# Editing a minibinder against an EVE domain-containing protein

The target was an EVE domain-containing protein from an Acidimicrobiales bacterium: MSDELTVEEYYARVLITATTGGFMSGWTLGTNYRQMGAGDEVFVHRHGGFGGIVAHGFAVCDPYPGDDDGIEVDEASNDSWWIQVAWSLCKPLEVRLRPEQLAEIAPVTFGAPIRASGHRVDAEEADALRHAFYD

The starting binder had 91 residues: SPSLQDVLLELMDVFIENTDDGDFTEGDIETIVNEVRERMGGLTDQQIEIAREILRGILVLKQRNPDEFQQMLPQFRAMYERRQAAKAAAQ

Co-folded model of the target and the binder:
Amino acid sequence: MSDELTVEEYYARVLITATTGGFMSGWTLGTNYRQMGAGDEVFVHRHGGFGGIVAHGFAVCDPYPGDDDGIEVDEASNDSWWIQVAWSLCKPLEVRLRPEQLAEIAPVTFGAPIRASGHRVDAEEADALRHAFYD
Amino acid sequence: SPSLQDVLLELMDVFIENTDDGDFTEGDIETIVNEVRERMGGLTDQQIEIAREILRGILVLKQRNPDEFQQMLPQFRAMYERRQAAKAAAQ
């Protein structure tokens, strides 16, 4: 999971998505980057003390290798992968979908620990998550 | 109490009204928060803290990525102007 966004940097995105309806930014991917592609629905799942689903959007490109700033570099020299995401909504952390809610909404996906980003969610659970997130 | 969406829209309005060409500093944060509280009434402690966190985030954005900050301002101002026009038309 990328740690580039501090809590403060994340909160700037909360206002613009809530008021203007969208915001595009790069997002780093973990070891499952090959499982993502242009057009895919993206939910951001955080771990730890602010665990839960905090943001929703859509990938607008296939993953590409990049440095810490997301600038494209040769694949052989890179250990970070990125996508560009059109964010539809970034919630304040205080009103995120919390881990206990996730286990109820999407028990197949969240009934076991998720170790890496890019974990696929079946269509029925993705639909349930989307409705809960925007409720 | 007001919905969170209404709080965020009012926060954007007050932010735009209290910043001139991106002149936003840490000293403005509580001024803006208090104005939102005065306009809306009945805000929860959580809503107030969310407003503070957003303004701190915008300040950090301005400090660390001023070009991105300057690109956001026209988007906020456009929404602000649409909201003011809609309020005027509703009267």

The site centered on a target helix, with acidic Glu8 and Glu9 followed by a largely nonpolar surface from Tyr11 to Thr19. Target Phe23, on a strand, and Pro92 and Glu94, in a loop, lay nearby. The binder covered this site with helices 1, 3 and 4.

All structures and outcomes here were computed, and none came from an experiment. Each mutant was made by editing the best binder so far, called the parent, and was compared with it.

## 1. E68W and M72F

The mutant carrying E68W and M72F scored far below the parent. In binder helix 4, Met72 had packed against target Ile16 and Phe23, while Glu68 had only grazed Phe23. The mutant could not be placed reliably on the target. Two rigid aromatic rings may have crowded this patch, but their effects could not be separated.

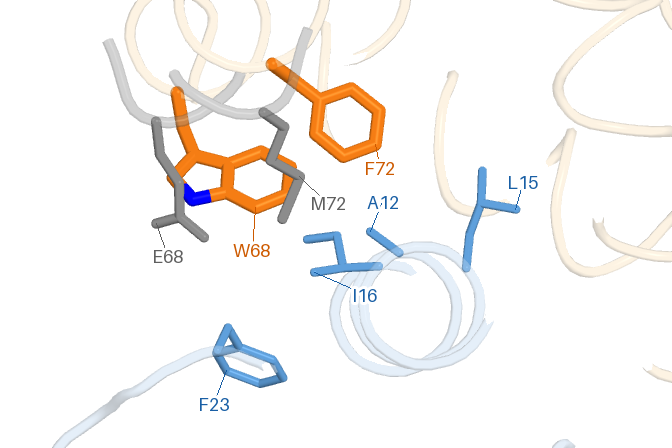
M72F and E68W are shown with old side chains in gray, new ones in orange, and target Ala12, Leu15, Ile16 and Phe23 in blue. Each close-up shows one of several predicted models, with close polar atoms joined by dashes; the text goes by what most predictions agree on, which may be fewer bonds.

## 2. L9H and F76Y

Together, L9H and F76Y were predicted to weaken binding greatly. Binder Leu9, in helix 1, had rested on target Thr19, and binder Phe76, in helix 4, on target Leu15 and Ile16. No dependable model of the complex emerged. Both edits brought polar groups to nonpolar contacts, where burial without a hydrogen-bond partner was a plausible cost.

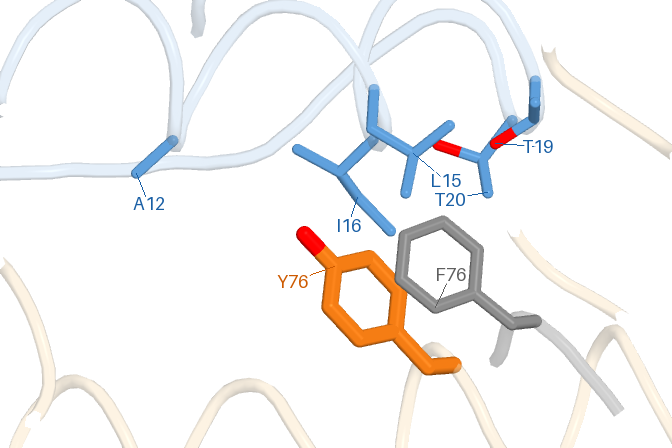
F76Y is shown with target Ala12, Leu15, Ile16, Thr19 and Thr20.

## 3. E49D and E68F

The calculation strongly disfavored E49D with E68F. Binder Glu49, in helix 3, had made no consistent contact, and binder Glu68 had only brushed target Phe23. The mutant's position was uncertain, and these sparse contacts did not explain so large a loss.

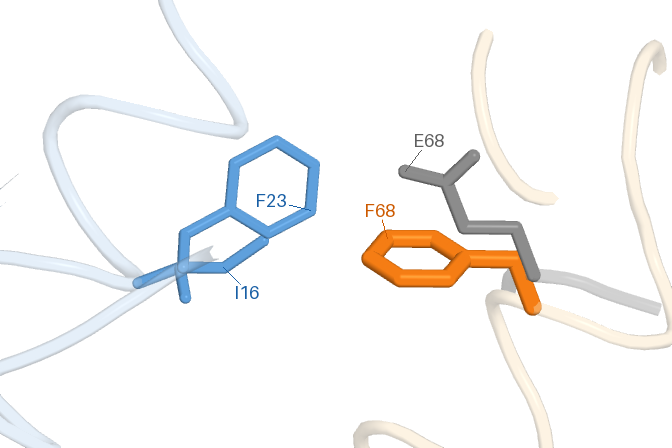
E68F is shown with target Ile16 and Phe23.

## 4. I50Q

Predicted binding was sharply reduced by I50Q alone. Ile50, in binder helix 3, had packed against Pro92 and Glu94 of the target loop, and with glutamine there was no convincing bound arrangement. The position probably needed a branched, nonpolar side chain to fit against the proline ring, a role poorly served by a polar amide.

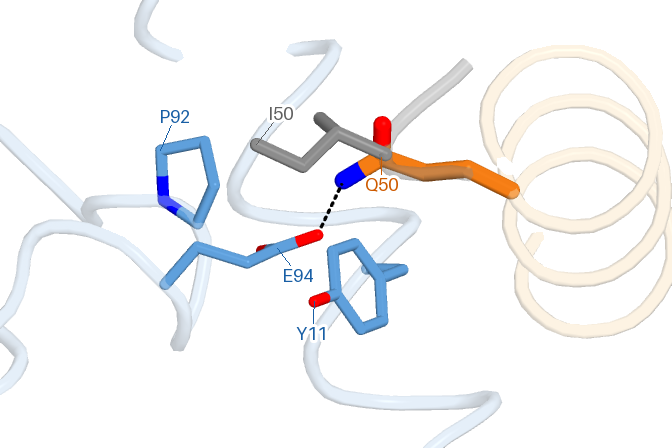
I50Q is shown with target Tyr11, Pro92 and Glu94.

## 5. Q75F

The Q75F mutant scored below the parent. Gln75, in binder helix 4, had lightly touched target Ile16 and Thr20, whereas phenylalanine packed against Thr20. Closer contact thus brought no benefit, perhaps because a bulky ring could offer no conventional hydrogen bond to nearby polar groups.

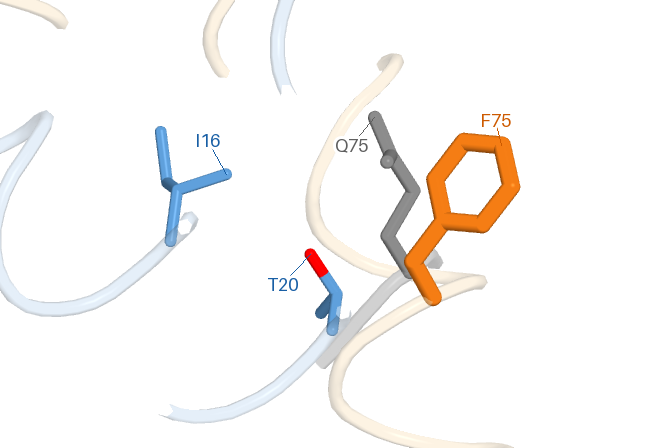
Q75F is shown with target Ile16 and Thr20.

## 6. L4I and R64M

Combining L4I with R64M greatly reduced predicted binding. Binder Leu4, in helix 1, had lain against target Pro92, and binder Arg64, in helix 3, had formed a salt bridge with target Glu9. The new contacts could not be modelled with confidence. Methionine lacked the charge for that bridge, and isoleucine branched closer to the backbone than leucine, so either edit could have contributed.

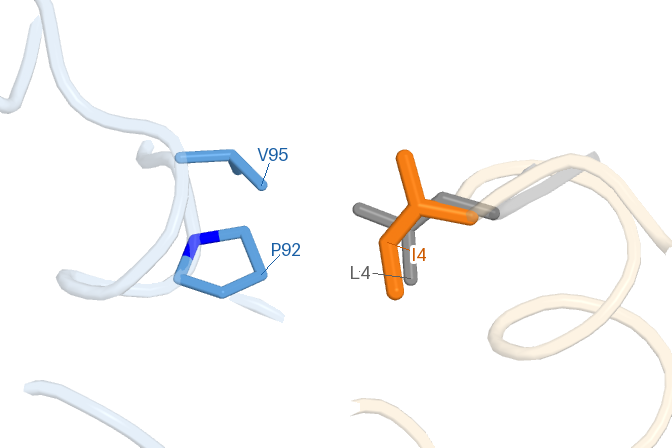
L4I is shown with target Pro92 and Val95.

## 7. M79A

M79A was predicted to strengthen binding, and this mutant became the parent. Met79, in binder helix 4, had packed against target Thr19, whereas alanine only skimmed Thr19 and Thr20. The gains appeared elsewhere: binder Leu11 met target Leu15, and binder Gln75 formed a hydrogen bond to the backbone of target Gly22. Removing a long side chain may have let the binder's helices settle more closely onto the site.

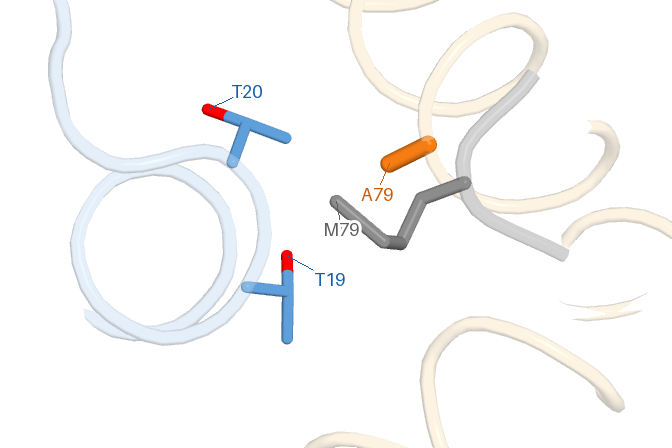
M79A is shown with target Thr19 and Thr20.

## 8. V60M and Q75W

The pair V60M and Q75W was strongly disfavored by the calculation. Binder Val60, in helix 3, had contacted target Glu8, while binder Gln75 had packed against target Ile16 and bonded to the Gly22 backbone. No reliable placement was found. Tryptophan probably disrupted that bond, and the result agreed with the poor showing of phenylalanine at position 75, although V60M might have shared the blame.

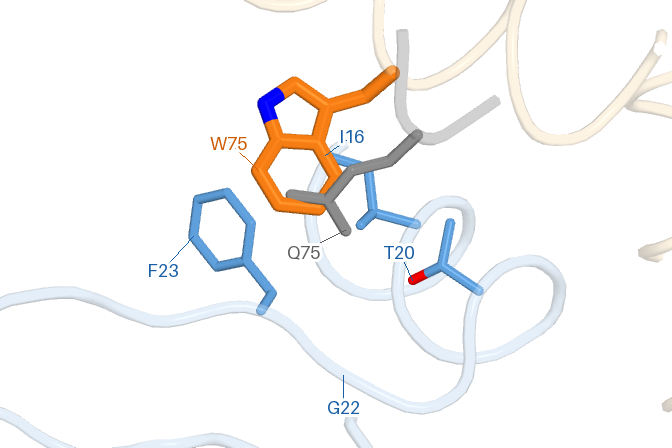
Q75W is shown with target Ile16, Thr20, Gly22 and Phe23.

## 9. L4F and I54L

With L4F and I54L, the binder scored far below the parent. Its Leu4 had fitted against target Pro92 and Val95, and its Ile54, in helix 3, against target Val14 and Leu15. The mutant had no well-defined binding mode. Since both replacements were nonpolar, size or shape probably mattered at one or both positions.

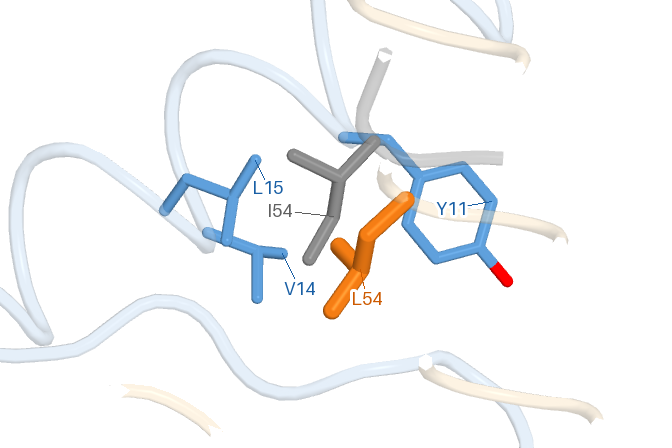
I54L is shown with target Tyr11, Val14 and Leu15.

## 10. L4R

The single edit L4R was predicted to weaken binding severely. Binder Leu4 had covered target Pro92 and Val95, neither of which could balance a positive charge, and the arginine mutant gave no trustworthy complex. Along with the paired edits to isoleucine and phenylalanine, this suggested a nonpolar patch suited to leucine, though only arginine was tested alone.

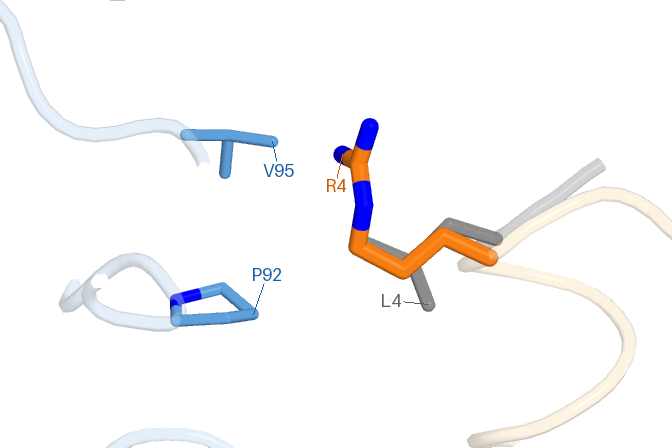
L4R is shown with target Pro92 and Val95.

## 11. E53D and R64P

Predicted binding was reduced by E53D with R64P, both in binder helix 3. Glu53 had packed against and hydrogen-bonded to target Tyr11, close to the like charge of target Glu94. Aspartate kept the packing and the unfavorable charge but lost the bond. Proline at 64 gave up the salt bridge to target Glu9 and made no lasting contact, and binder Gln75 lost its bond to target Gly22. These losses, or proline's tendency to distort helices, could have accounted for the decline.

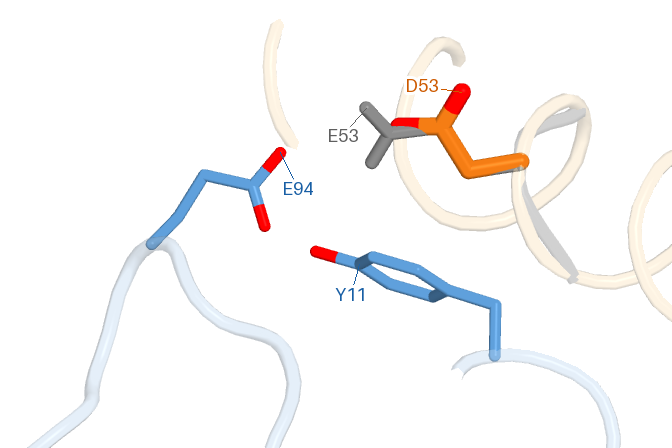
E53D is shown with target Tyr11 and Glu94.

## 12. M72I

M72I left predicted binding essentially unchanged, and the parent was retained. Isoleucine kept methionine's contact with target Ile16 but not with Phe23. Binder Leu8 and Phe76 gained packing against target Ala18 and Thr20, respectively, while binder Leu11, Ile54 and Leu61 lost contact with target Leu15, Val14 and Ala12. The gains and losses appeared to cancel.

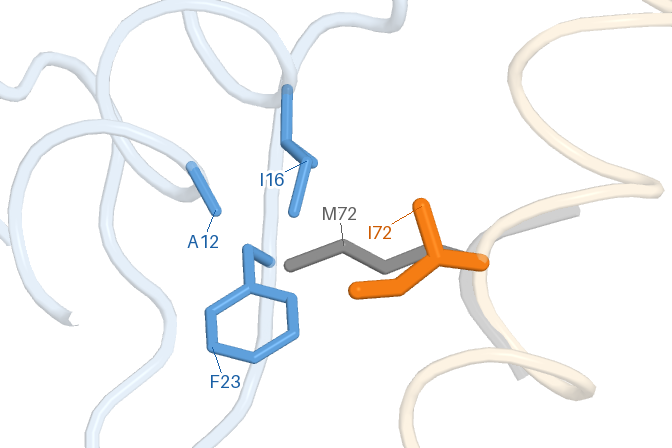
M72I is shown with target Ala12, Ile16 and Phe23.

## 13. G57S and L61T

The calculation favored G57S with L61T, and both edits in helix 3 were carried forward. Binder Gly57 had scarcely reached target Glu8 and Ala12. Serine packed against target Tyr11 and Ala12, with modelled hydrogen bonds to the backbone at Glu8, Glu9, Tyr11 and Ala12. Binder Leu61 had rested on target Ala12, whereas the smaller threonine only grazed Glu9 and Ala12.

In helix 4, binder Glu68 gained a salt bridge with target Arg13, and binder Gln71 packed against target Phe23 and bonded to the Met24 backbone. Binder Glu53 lost its hydrogen bond to target Tyr11, and binder Ile54 its contact with target Val14. Either the added hydroxyl at 57 or the reduced bulk at 61 might have driven the improvement.

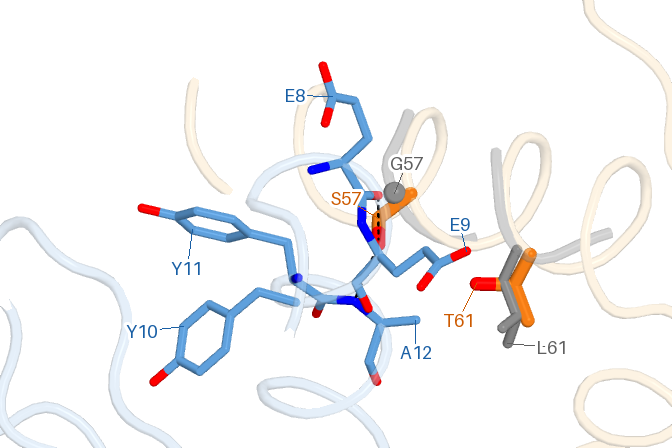
G57S and L61T are shown with target residues Glu8 through Ala12.

## 14. F76W and A79P

The F76W and A79P mutant scored far below the parent. Binder Phe76 had covered target Leu15 and Ile16, and binder Ala79 had by now settled against target Thr20. The mutant docked differently, with Trp76 against the target's Met24 and Val60 and Pro79 against the target's Ala38. A larger ring, a proline within helix 4, or both probably spoiled the original fit.

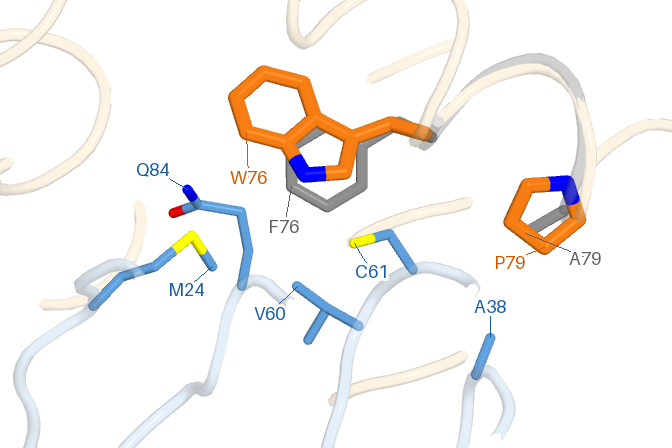
F76W and A79P are shown with target Met24, Ala38 and Val60, with the parent superimposed on the mutant's pose.

## 15. I54R and E68S

I54R with E68S was predicted to weaken binding greatly. Binder Ile54 had packed against target Tyr11 and Leu15, while binder Glu68 had paired with target Arg13 and leaned on Phe23. The mutant could not be positioned with any certainty. Placing a charge against nonpolar surface and removing a salt bridge were both plausible causes.

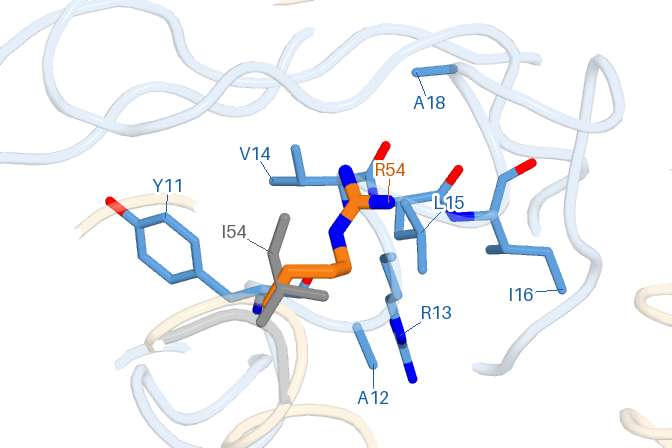
I54R, overlaid on the parent's pose, is shown with target residues including Tyr11, Val14 and Leu15.

## 16. Q46V and V60A

Predicted binding was much reduced by Q46V with V60A. In binder helix 3, Gln46 had packed against target Glu94 and Val60 against target Glu8. No credible complex was obtained. Shortening both side chains may have removed support at opposite ends of this helix's contact surface.

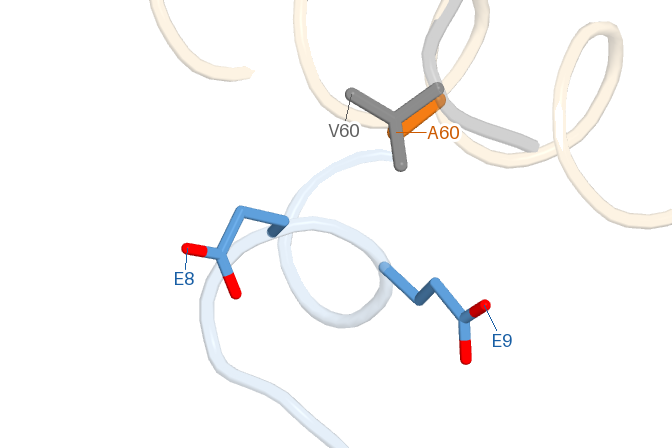
V60A, overlaid on the parent's pose, is shown with target Glu8 and Glu9.

## 17. E53R and S57G

The mutant with E53R and S57G scored above the parent and replaced it. Arginine at 53 preserved the packing against target Tyr11 and added a salt bridge with target Glu94, where glutamate and aspartate had earlier faced a like charge. Restoring glycine at 57 removed serine's hydrogen bonds and left only light contact with target Glu8, Glu9 and Ala12, while binder Val60 gained packing against Glu9. The charge reversal was a plausible source of the gain, but neither edit was tested alone.

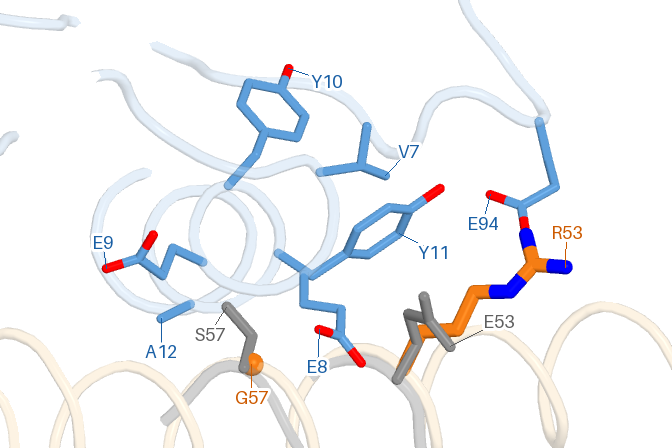
S57G and E53R are shown with target Val7 through Ala12 and Glu94.

## The final design and what the target favors

Mutant 17 was the best design and scored far above the starting binder, with a confidently predicted interface. It retained E53R, L61T and M79A.

Its sequence was: SPSLQDVLLELMDVFIENTDDGDFTEGDIETIVNEVRERMGGLTDQQIEIARRILRGILVTKQRNPDEFQQMLPQFRAAYERRQAAKAAAQ

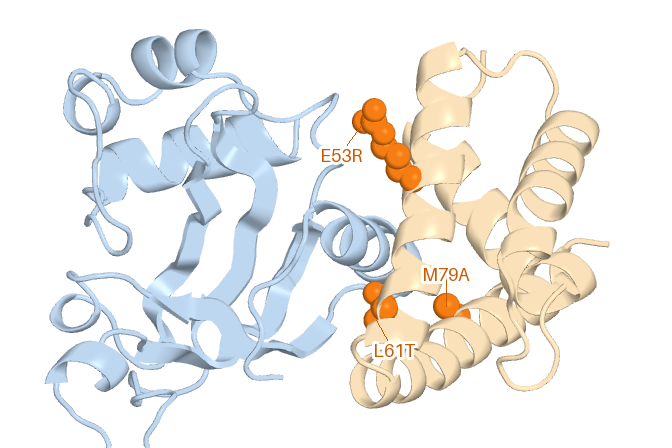
The final complex is shown with the target in pale blue, the binder in pale orange, and side chains that differ from the start as orange spheres.

The predictions favored a closely fitted nonpolar center. Binder Leu8, Leu9, Leu11, Met12, Ile54, Ile58, Met72 and Phe76 covered the target helix around Ala12, Leu15, Ile16 and Thr19, and position 72 also tolerated isoleucine. Binder Leu4 and Ile50 met the target loop at Pro92, and single edits at each pointed to a need for nonpolar side chains.

Around this center, the favored design offered complementary charges and hydrogen bonds. Binder Arg53 faced target Glu94, and binder Glu68 faced target Arg13. Binder Gln5, Gln71 and Gln75 reached the target backbone at Ala18, Met24 and Gly22, respectively. A small alanine was preferred to methionine at binder position 79, while threonine at 61 and the return to glycine at 57 were favored only as parts of paired edits.

The predictions argued against glutamine at 50, arginine at 4 and an aromatic ring at 75. Less directly, paired edits warned against replacing Ile54, Val60, Glu68 or Phe76, and against proline in the contacting helices. Overall, they favored preserving the nonpolar fit, trimming excess bulk beside it and matching the target's charges at the rim.